Nanobody recognition of a deoR-type helix-turn-helix domain

An asparagine stood on a helix of the target, an HTH deoR-type domain-containing protein from the DPANN group, where it could offer its amide to a binder's backbone. Around it lay a site of mixed aliphatic, polar and charged side chains. Nothing was measured in a laboratory: all structures were predicted, and each effect was judged by the prediction model's score for the interface.

Target sequence: MEYEEKLNERQQIALNYLSKHKKIKREEYAKMFKCSTKTAFNDLNDLVKKGVLNRMGKTGRYTYYTLKFNVQSNVQSNVQ

Starting nanobody: QVQLQESGGGLEQPGGSLRLSCATSGVLFVVLRVGWYRQAPGKQRELVATFRLSGKTDYADFVEGRFTISRDNAKNTVYLQMNGLRPEDTAVYYCHALVLLILSRRNANYWGQGTQVTVSS

Predicted structure:
Amino acid sequence: MEYEEKLNERQQIALNYLSKHKKIKREEYAKMFKCSTKTAFNDLNDLVKKGVLNRMGKTGRYTYYTLKFNVQSNVQSNVQ
Amino acid sequence: QVQLQESGGGLEQPGGSLRLSCATSGVLFVVLRVGWYRQAPGKQRELVATFRLSGKTDYADFVEGRFTISRDNAKNTVYLQMNGLRPEDTAVYYCHALVLLILSRRNANYWGQGTQVTVSS
Repeated sequence: MEYEEKLNERQQIALNYLSKHKKIKREEYAKMFKCSTKTAFNDLNDLVKKGVLNRMGKTGRYTYYTLKFNVQSNVQSNVQ
Repeated sequence: QVQLQESGGGLEQPGGSLRLSCATSGVLFVVLRVGWYRQAPGKQRELVATFRLSGKTDYADFVEGRFTISRDNAKNTVYLQMNGLRPEDTAVYYCHALVLLILSRRNANYWGQGTQVTVSS
């Protein structure tokens, strides 16, 4: 009943990957999960729609995705 | 670890307004749902308003259009604008977040310590 409020397993793993590698392309996502480029596109753009990722770069093969700032810590006051 | 800090409570007259704020901080999490609950003395904690990850908002029936939830993603802050305050709105208001912790891939619930809203009778 709350499925639209969950991220699927591929998406969760991709976010972990992005915390370490900064960006990902649709084709890299598809290769990582052995899924179609259509599935990769749908997964990544769902994350963009939900405000989790930014879609960056030019069209086509130059498109890449990064974590949006609101997924990162804004913790300058917490470093003590 | 995720931290929630509420502010903006206080004493108001009937018909008055308050704006509650909830600042979120921490590392590597996605907010799946965030919002406000309230608890009056002798009553159970009840939902007031939420934002979902999809951007959908939900309001309890008793809000009757008087309160508006909003957020400022640049500040990682969620607001509850409370207009038309009534004595029955007197309660401690709590910020709540359901988050996905990115590294562990686990959901976790976080609550603030609450802020008192008092509306004179």

Numbering runs sequentially along each chain and follows no antibody scheme. At the start, CDR3 of the nanobody lay against target Q12, L15 and that asparagine, N16. CDR1 reached target S19, V52 and V71, while CDR2 met target E5 and K50. Every edit was made in the nanobody, on the best design so far, called the reference.

1. L53K put a charged side chain in CDR2, where leucine had rested against target K50. Predicted binding was greatly reduced, and the edit was discarded. No reliable complex emerged, perhaps because a nonpolar contact had been exchanged for two neighbouring positive charges.

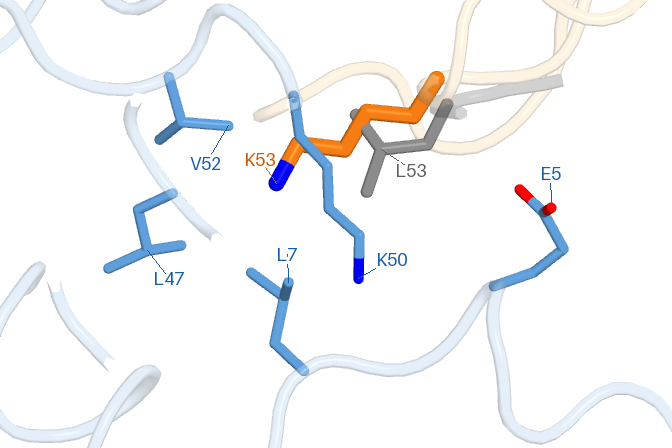
L53K laid onto the earlier pose near target E5, L7, K50 and V52, with the old side chain gray, the new one orange and target residues blue. Dashes in these pictures mark polar contacts in a single prediction; the text follows the consensus of the predictions, so the two can differ.

2. R52Y, S54G and N109D were made together. In CDR2, R52 had grazed target E5 and S54 had hydrogen-bonded to it; N109 in CDR3 had no lasting contact. The mutant was a better predicted binder and became the reference. In a shifted pose, Y52 still only grazed E5, G54 brushed target K50 and D109 stayed clear, while nanobody I102 lost its packing against target N16. These contacts did not explain the gain.

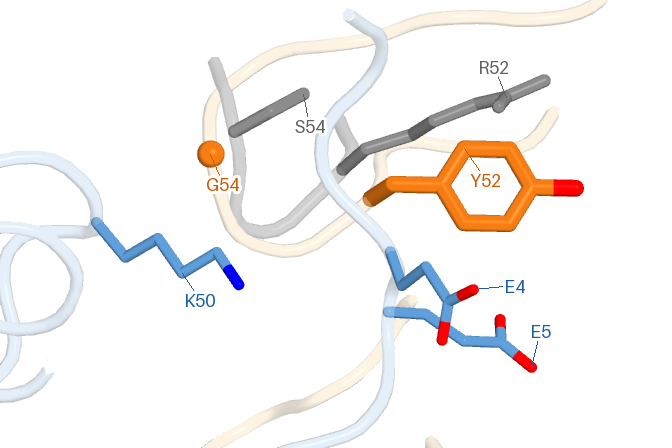
R52Y and S54G beside target E4, E5 and K50.

3. L28I moved a side-chain branch in CDR1. The leucine had lain against target S19 and Q72, with a backbone-to-backbone hydrogen bond to target V71. The mutant was far inferior by the score and was set aside. The pose shifted, and isoleucine touched target S19 and S73 but lost the bond to V71. Branching so near the main chain may have disturbed that pairing.

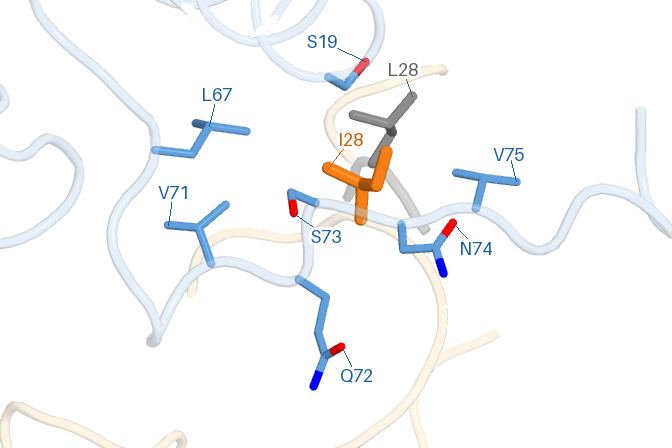
L28I among target S19, V71, Q72 and S73.

4. R33N shortened and neutralized a CDR1 residue that had no steady contact with the target. The edit was predicted to weaken binding and was not kept. Asparagine made no steady contact either, so any cause was probably indirect, such as loop shape or attraction to nearby acidic groups.

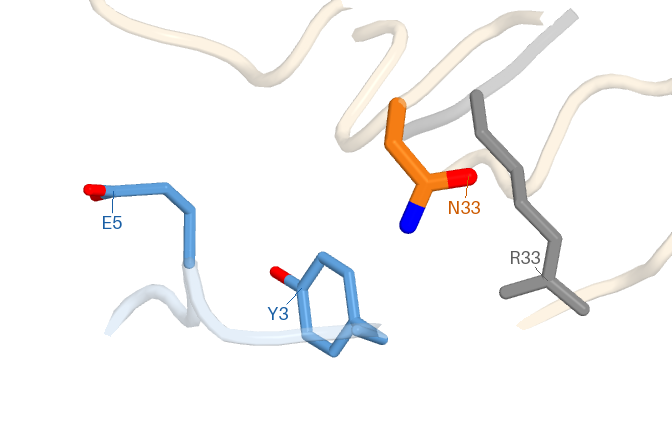
R33N with target Y3 and E5.

5. L100P, L103P and R105K all fell in CDR3. L100 had touched target Q12, the backbone of L103 had bonded to target N16, and R105 had formed a salt bridge with target E9 while leaning on I13. The mutant was predicted to bind far more weakly and was dropped. It could not be placed with confidence. Proline restricts the backbone and lacks an amide hydrogen, so the loop may have been distorted, though no edit was tested alone.

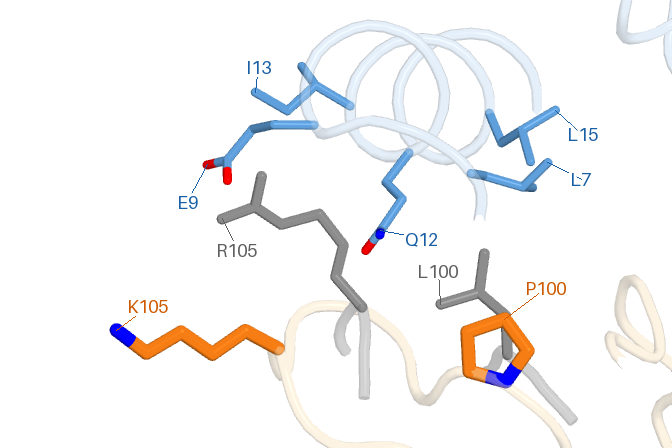
R105K and L100P laid onto the earlier pose near target E9, Q12 and I13.

6. L32H and R33H in CDR1 were combined with G54W in CDR2. L32 had lightly touched target E5 and L7, R33 had no stable partner, and G54 had skimmed target K50. A much poorer predicted binder resulted, and the reference stood. No dependable pose was found. A polar ring near L7 or crowding by tryptophan could have contributed, as could the loss of R33, already costly in mutant 4.

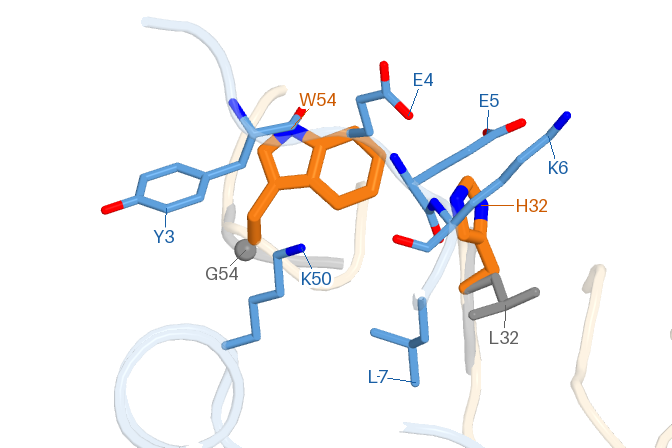
G54W and L32H laid onto the earlier pose near target E5, L7 and K50.

7. L53M, G54V and I102L came next. L53 had nestled against target L7 and K50, with G54 just reaching K50. In CDR3, I102 had contacted target L15 and bonded through its backbone to target N16. Predicted binding was sharply reduced, and none of the edits was retained. The complex was left uncertain. All the new side chains were nonpolar, which suggested that shape mattered as well as hydrophobicity.

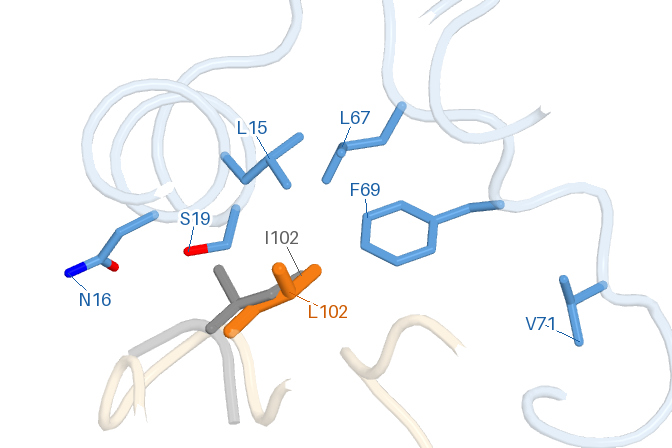
I102L beside target L15, N16 and V71.

8. G26F, L28E and Y52L altered CDR1 and CDR2. G26 and L28 had paired their backbones with target N74 and V71, respectively. L28 had also touched target S19 and Q72, and Y52 had grazed target E5. By the score this mutant was far inferior, and it went no further. No convincing pose remained, possibly because losing glycine's flexibility or leucine's packing upset the backbone pairing.

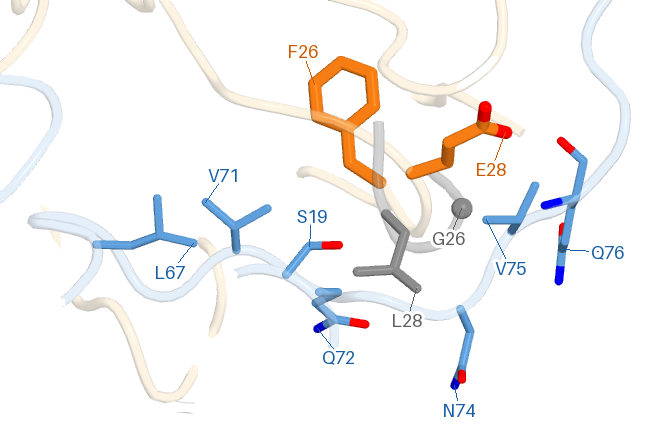
L28E and G26F near target S19, V71, Q72 and N74.

9. V30T exchanged a methyl group for a hydroxyl in CDR1, where valine had sat against target V52. The edit was predicted to weaken binding severely and was rejected. The model no longer settled on a complex. Since the two side chains are nearly the same shape, the likely cost was a polar group in a nonpolar contact.

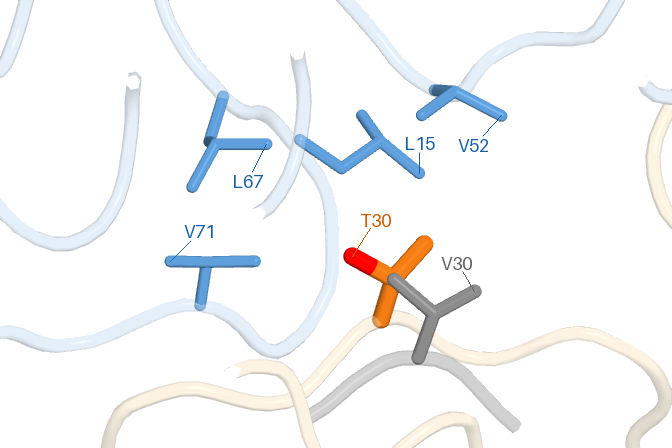
V30T facing target L15, V52, L67 and V71.

10. L53A and K56D in CDR2 accompanied L103F in CDR3. L53 had contacted target L7 and K50, K56 had no regular partner, and L103 had bonded through its backbone to target N16. The mutant was a far poorer predicted binder, leaving the reference in place. Its pose was unresolved. Alanine may have left a gap against L7, but the charge reversal and the new ring could also have mattered.

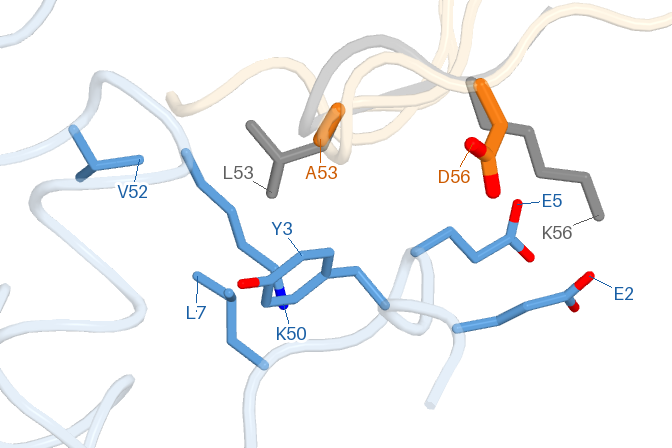
L53A and K56D laid onto the earlier pose near target E5, L7 and K50.

11. V34M, G54S and L103E touched all three loops. V34 had stayed clear of the target, G54 had brushed target K50, and the L103 backbone had bonded to target N16. Predicted binding was essentially unchanged, and the edits were not adopted. M34 remained out of contact, S54 bonded to target E5 through side chain and backbone, and nanobody L53 gained contact with target V52. E103 kept the bond to N16, suggesting that this position served mainly through its main chain.

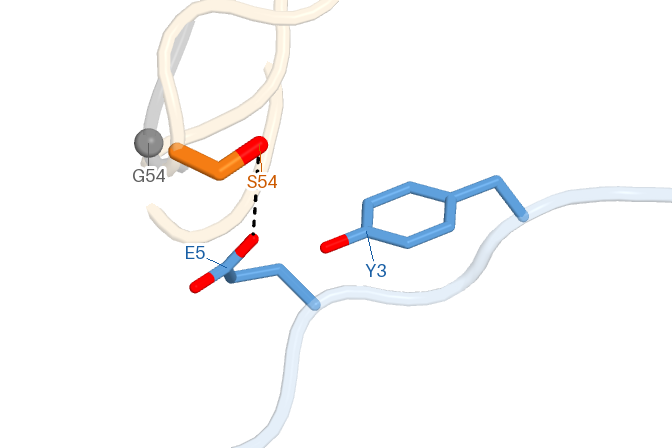
G54S beside target Y3 and E5, with the old binder laid onto the new pose.

12. D58N in CDR2 was joined by L100F and L101N in CDR3. Of the old residues, only L100 had a steady contact, with target Q12. Predicted binding was improved, and this mutant became the reference. F100 reached target L7 as well as Q12, neither asparagine engaged the target, and nanobody R105 lost its salt bridge to target E9. Wider coverage by the ring was a plausible cause, although that edit was not isolated.

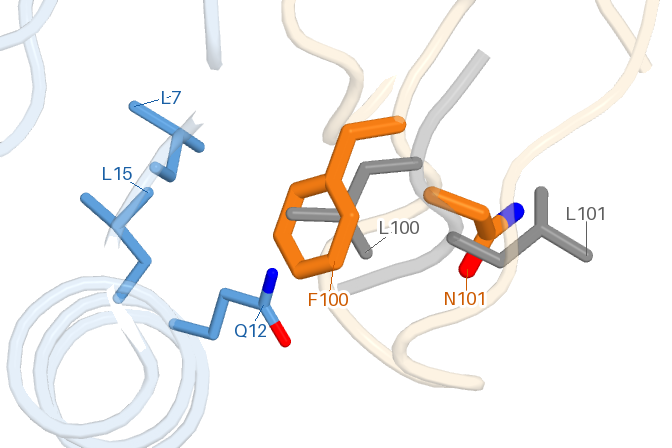
L100F and L101N near target L7, Q12 and L15.

13. V30T was tried on the new reference, in which valine still lay against target V52. The mutant was predicted to bind much more weakly and was abandoned. Again no trustworthy pose appeared, so the changes elsewhere had apparently not made room for a hydroxyl here.

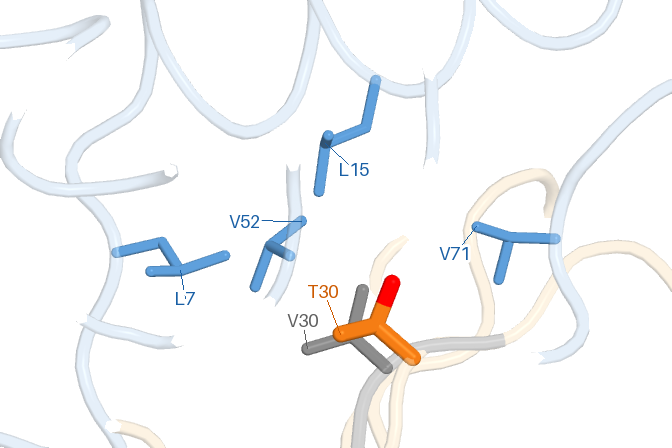
V30T among target L7, L15, V52 and V71.

14. L53W enlarged the CDR2 leucine, which in this reference touched target E5 and K50. Predicted binding was heavily reduced, and leucine was retained. The pose shifted, leaving tryptophan only glancing off target K50 and G51. Nanobody R105 gained contact with target Q12, but L28 left target S19 and framework N76 lost a hydrogen bond to the backbone of target N70. The ring was probably too large to seat without displacing the nanobody.

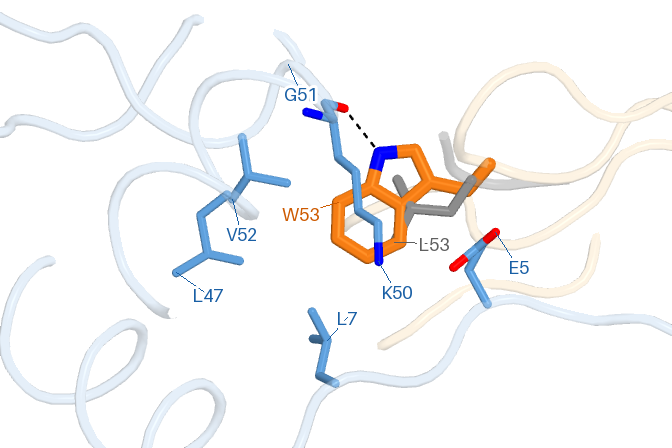
W53, from the edit L53W, near target E5, L7, K50 and G51.

15. R105V placed a short, nonpolar residue in CDR3, where arginine had leaned on target I13 and N16. The edit was predicted to strengthen binding and was carried into the reference. The pose shifted, with valine against target Q12 and N16, and nanobody Y52 lost a contact with target Y3. With its salt bridge already gone, the long arginine may have suited this helix face less well than a compact side chain.

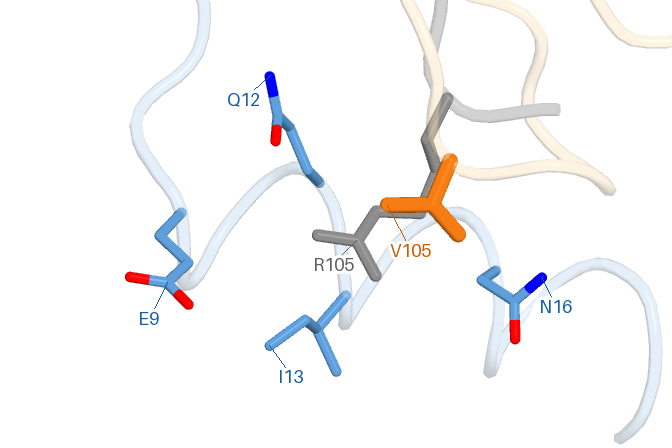
R105V against target E9, Q12, I13 and N16.

16. V30T, L32P and V105A were combined. In CDR1, V30 had touched target V52 and L32 target L7; in CDR3, V105 had touched target Q12 and N16. The mutant was far inferior by the score and was not taken forward. It gave no credible complex. V30T had been enough for such a loss on earlier references, so the effects of proline and alanine could not be judged.

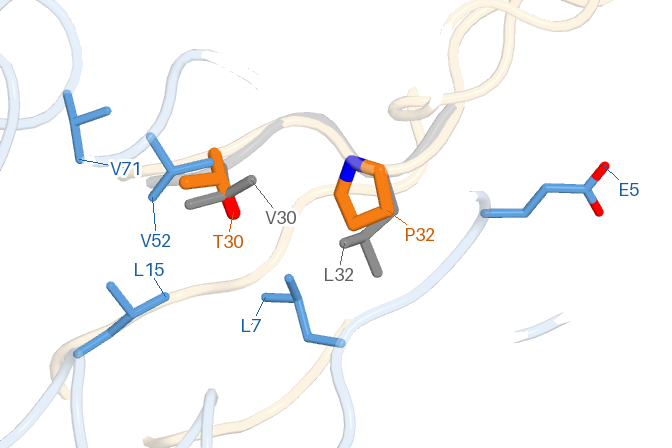
V30T and L32P laid onto the earlier pose near target L7, L15, V52 and V71.

The best design was mutant 15, which carried R52Y, S54G, D58N, L100F, L101N, R105V and N109D. It was a far better predicted binder than the start, and its interface was modelled with confidence.

Final nanobody: QVQLQESGGGLEQPGGSLRLSCATSGVLFVVLRVGWYRQAPGKQRELVATFYLGGKTNYADFVEGRFTISRDNAKNTVYLQMNGLRPEDTAVYYCHALVFNILSVRNADYWGQGTQVTVSS

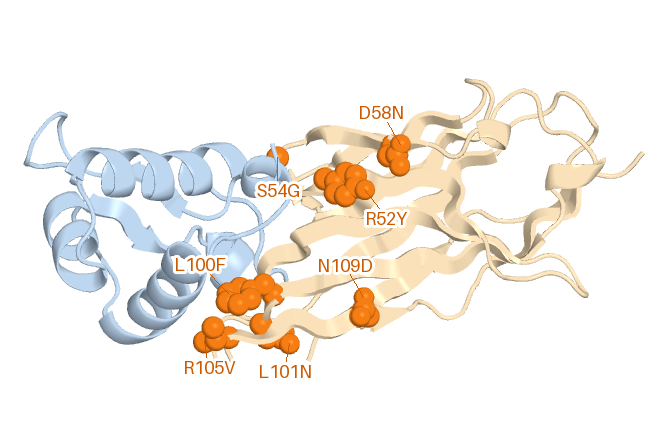
The whole final complex, with the target pale blue, the nanobody pale orange and the side chains that differ from the start as orange spheres.

The predictions favored close-fitting nonpolar side chains supported by backbone hydrogen bonds. In CDR1, G26, L28 and F29 paired their main chains with the target stretch from V71 to N74. Position 28 preferred leucine to isoleucine, position 30 needed nonpolar valine against target V52, and R33 was worth keeping despite having no steady contact. In CDR2, position 53 called for leucine against target L7 and K50, while glycine and serine were both accommodated at 54. In CDR3, the favored design had phenylalanine at 100 across target L7, Q12 and L15, isoleucine at 102 against L15, and compact valine at 105, with the backbones of 102 and 103 bonded to target N16. Neither the salt bridge to target E9 nor a hydrogen bond to target E5 was required. The clearest things to avoid were a hydroxyl at 30, beta branching at 28, and a positive charge or large ring at 53. Prolines in the contacting loops were also suspect, though they were tried only alongside other edits.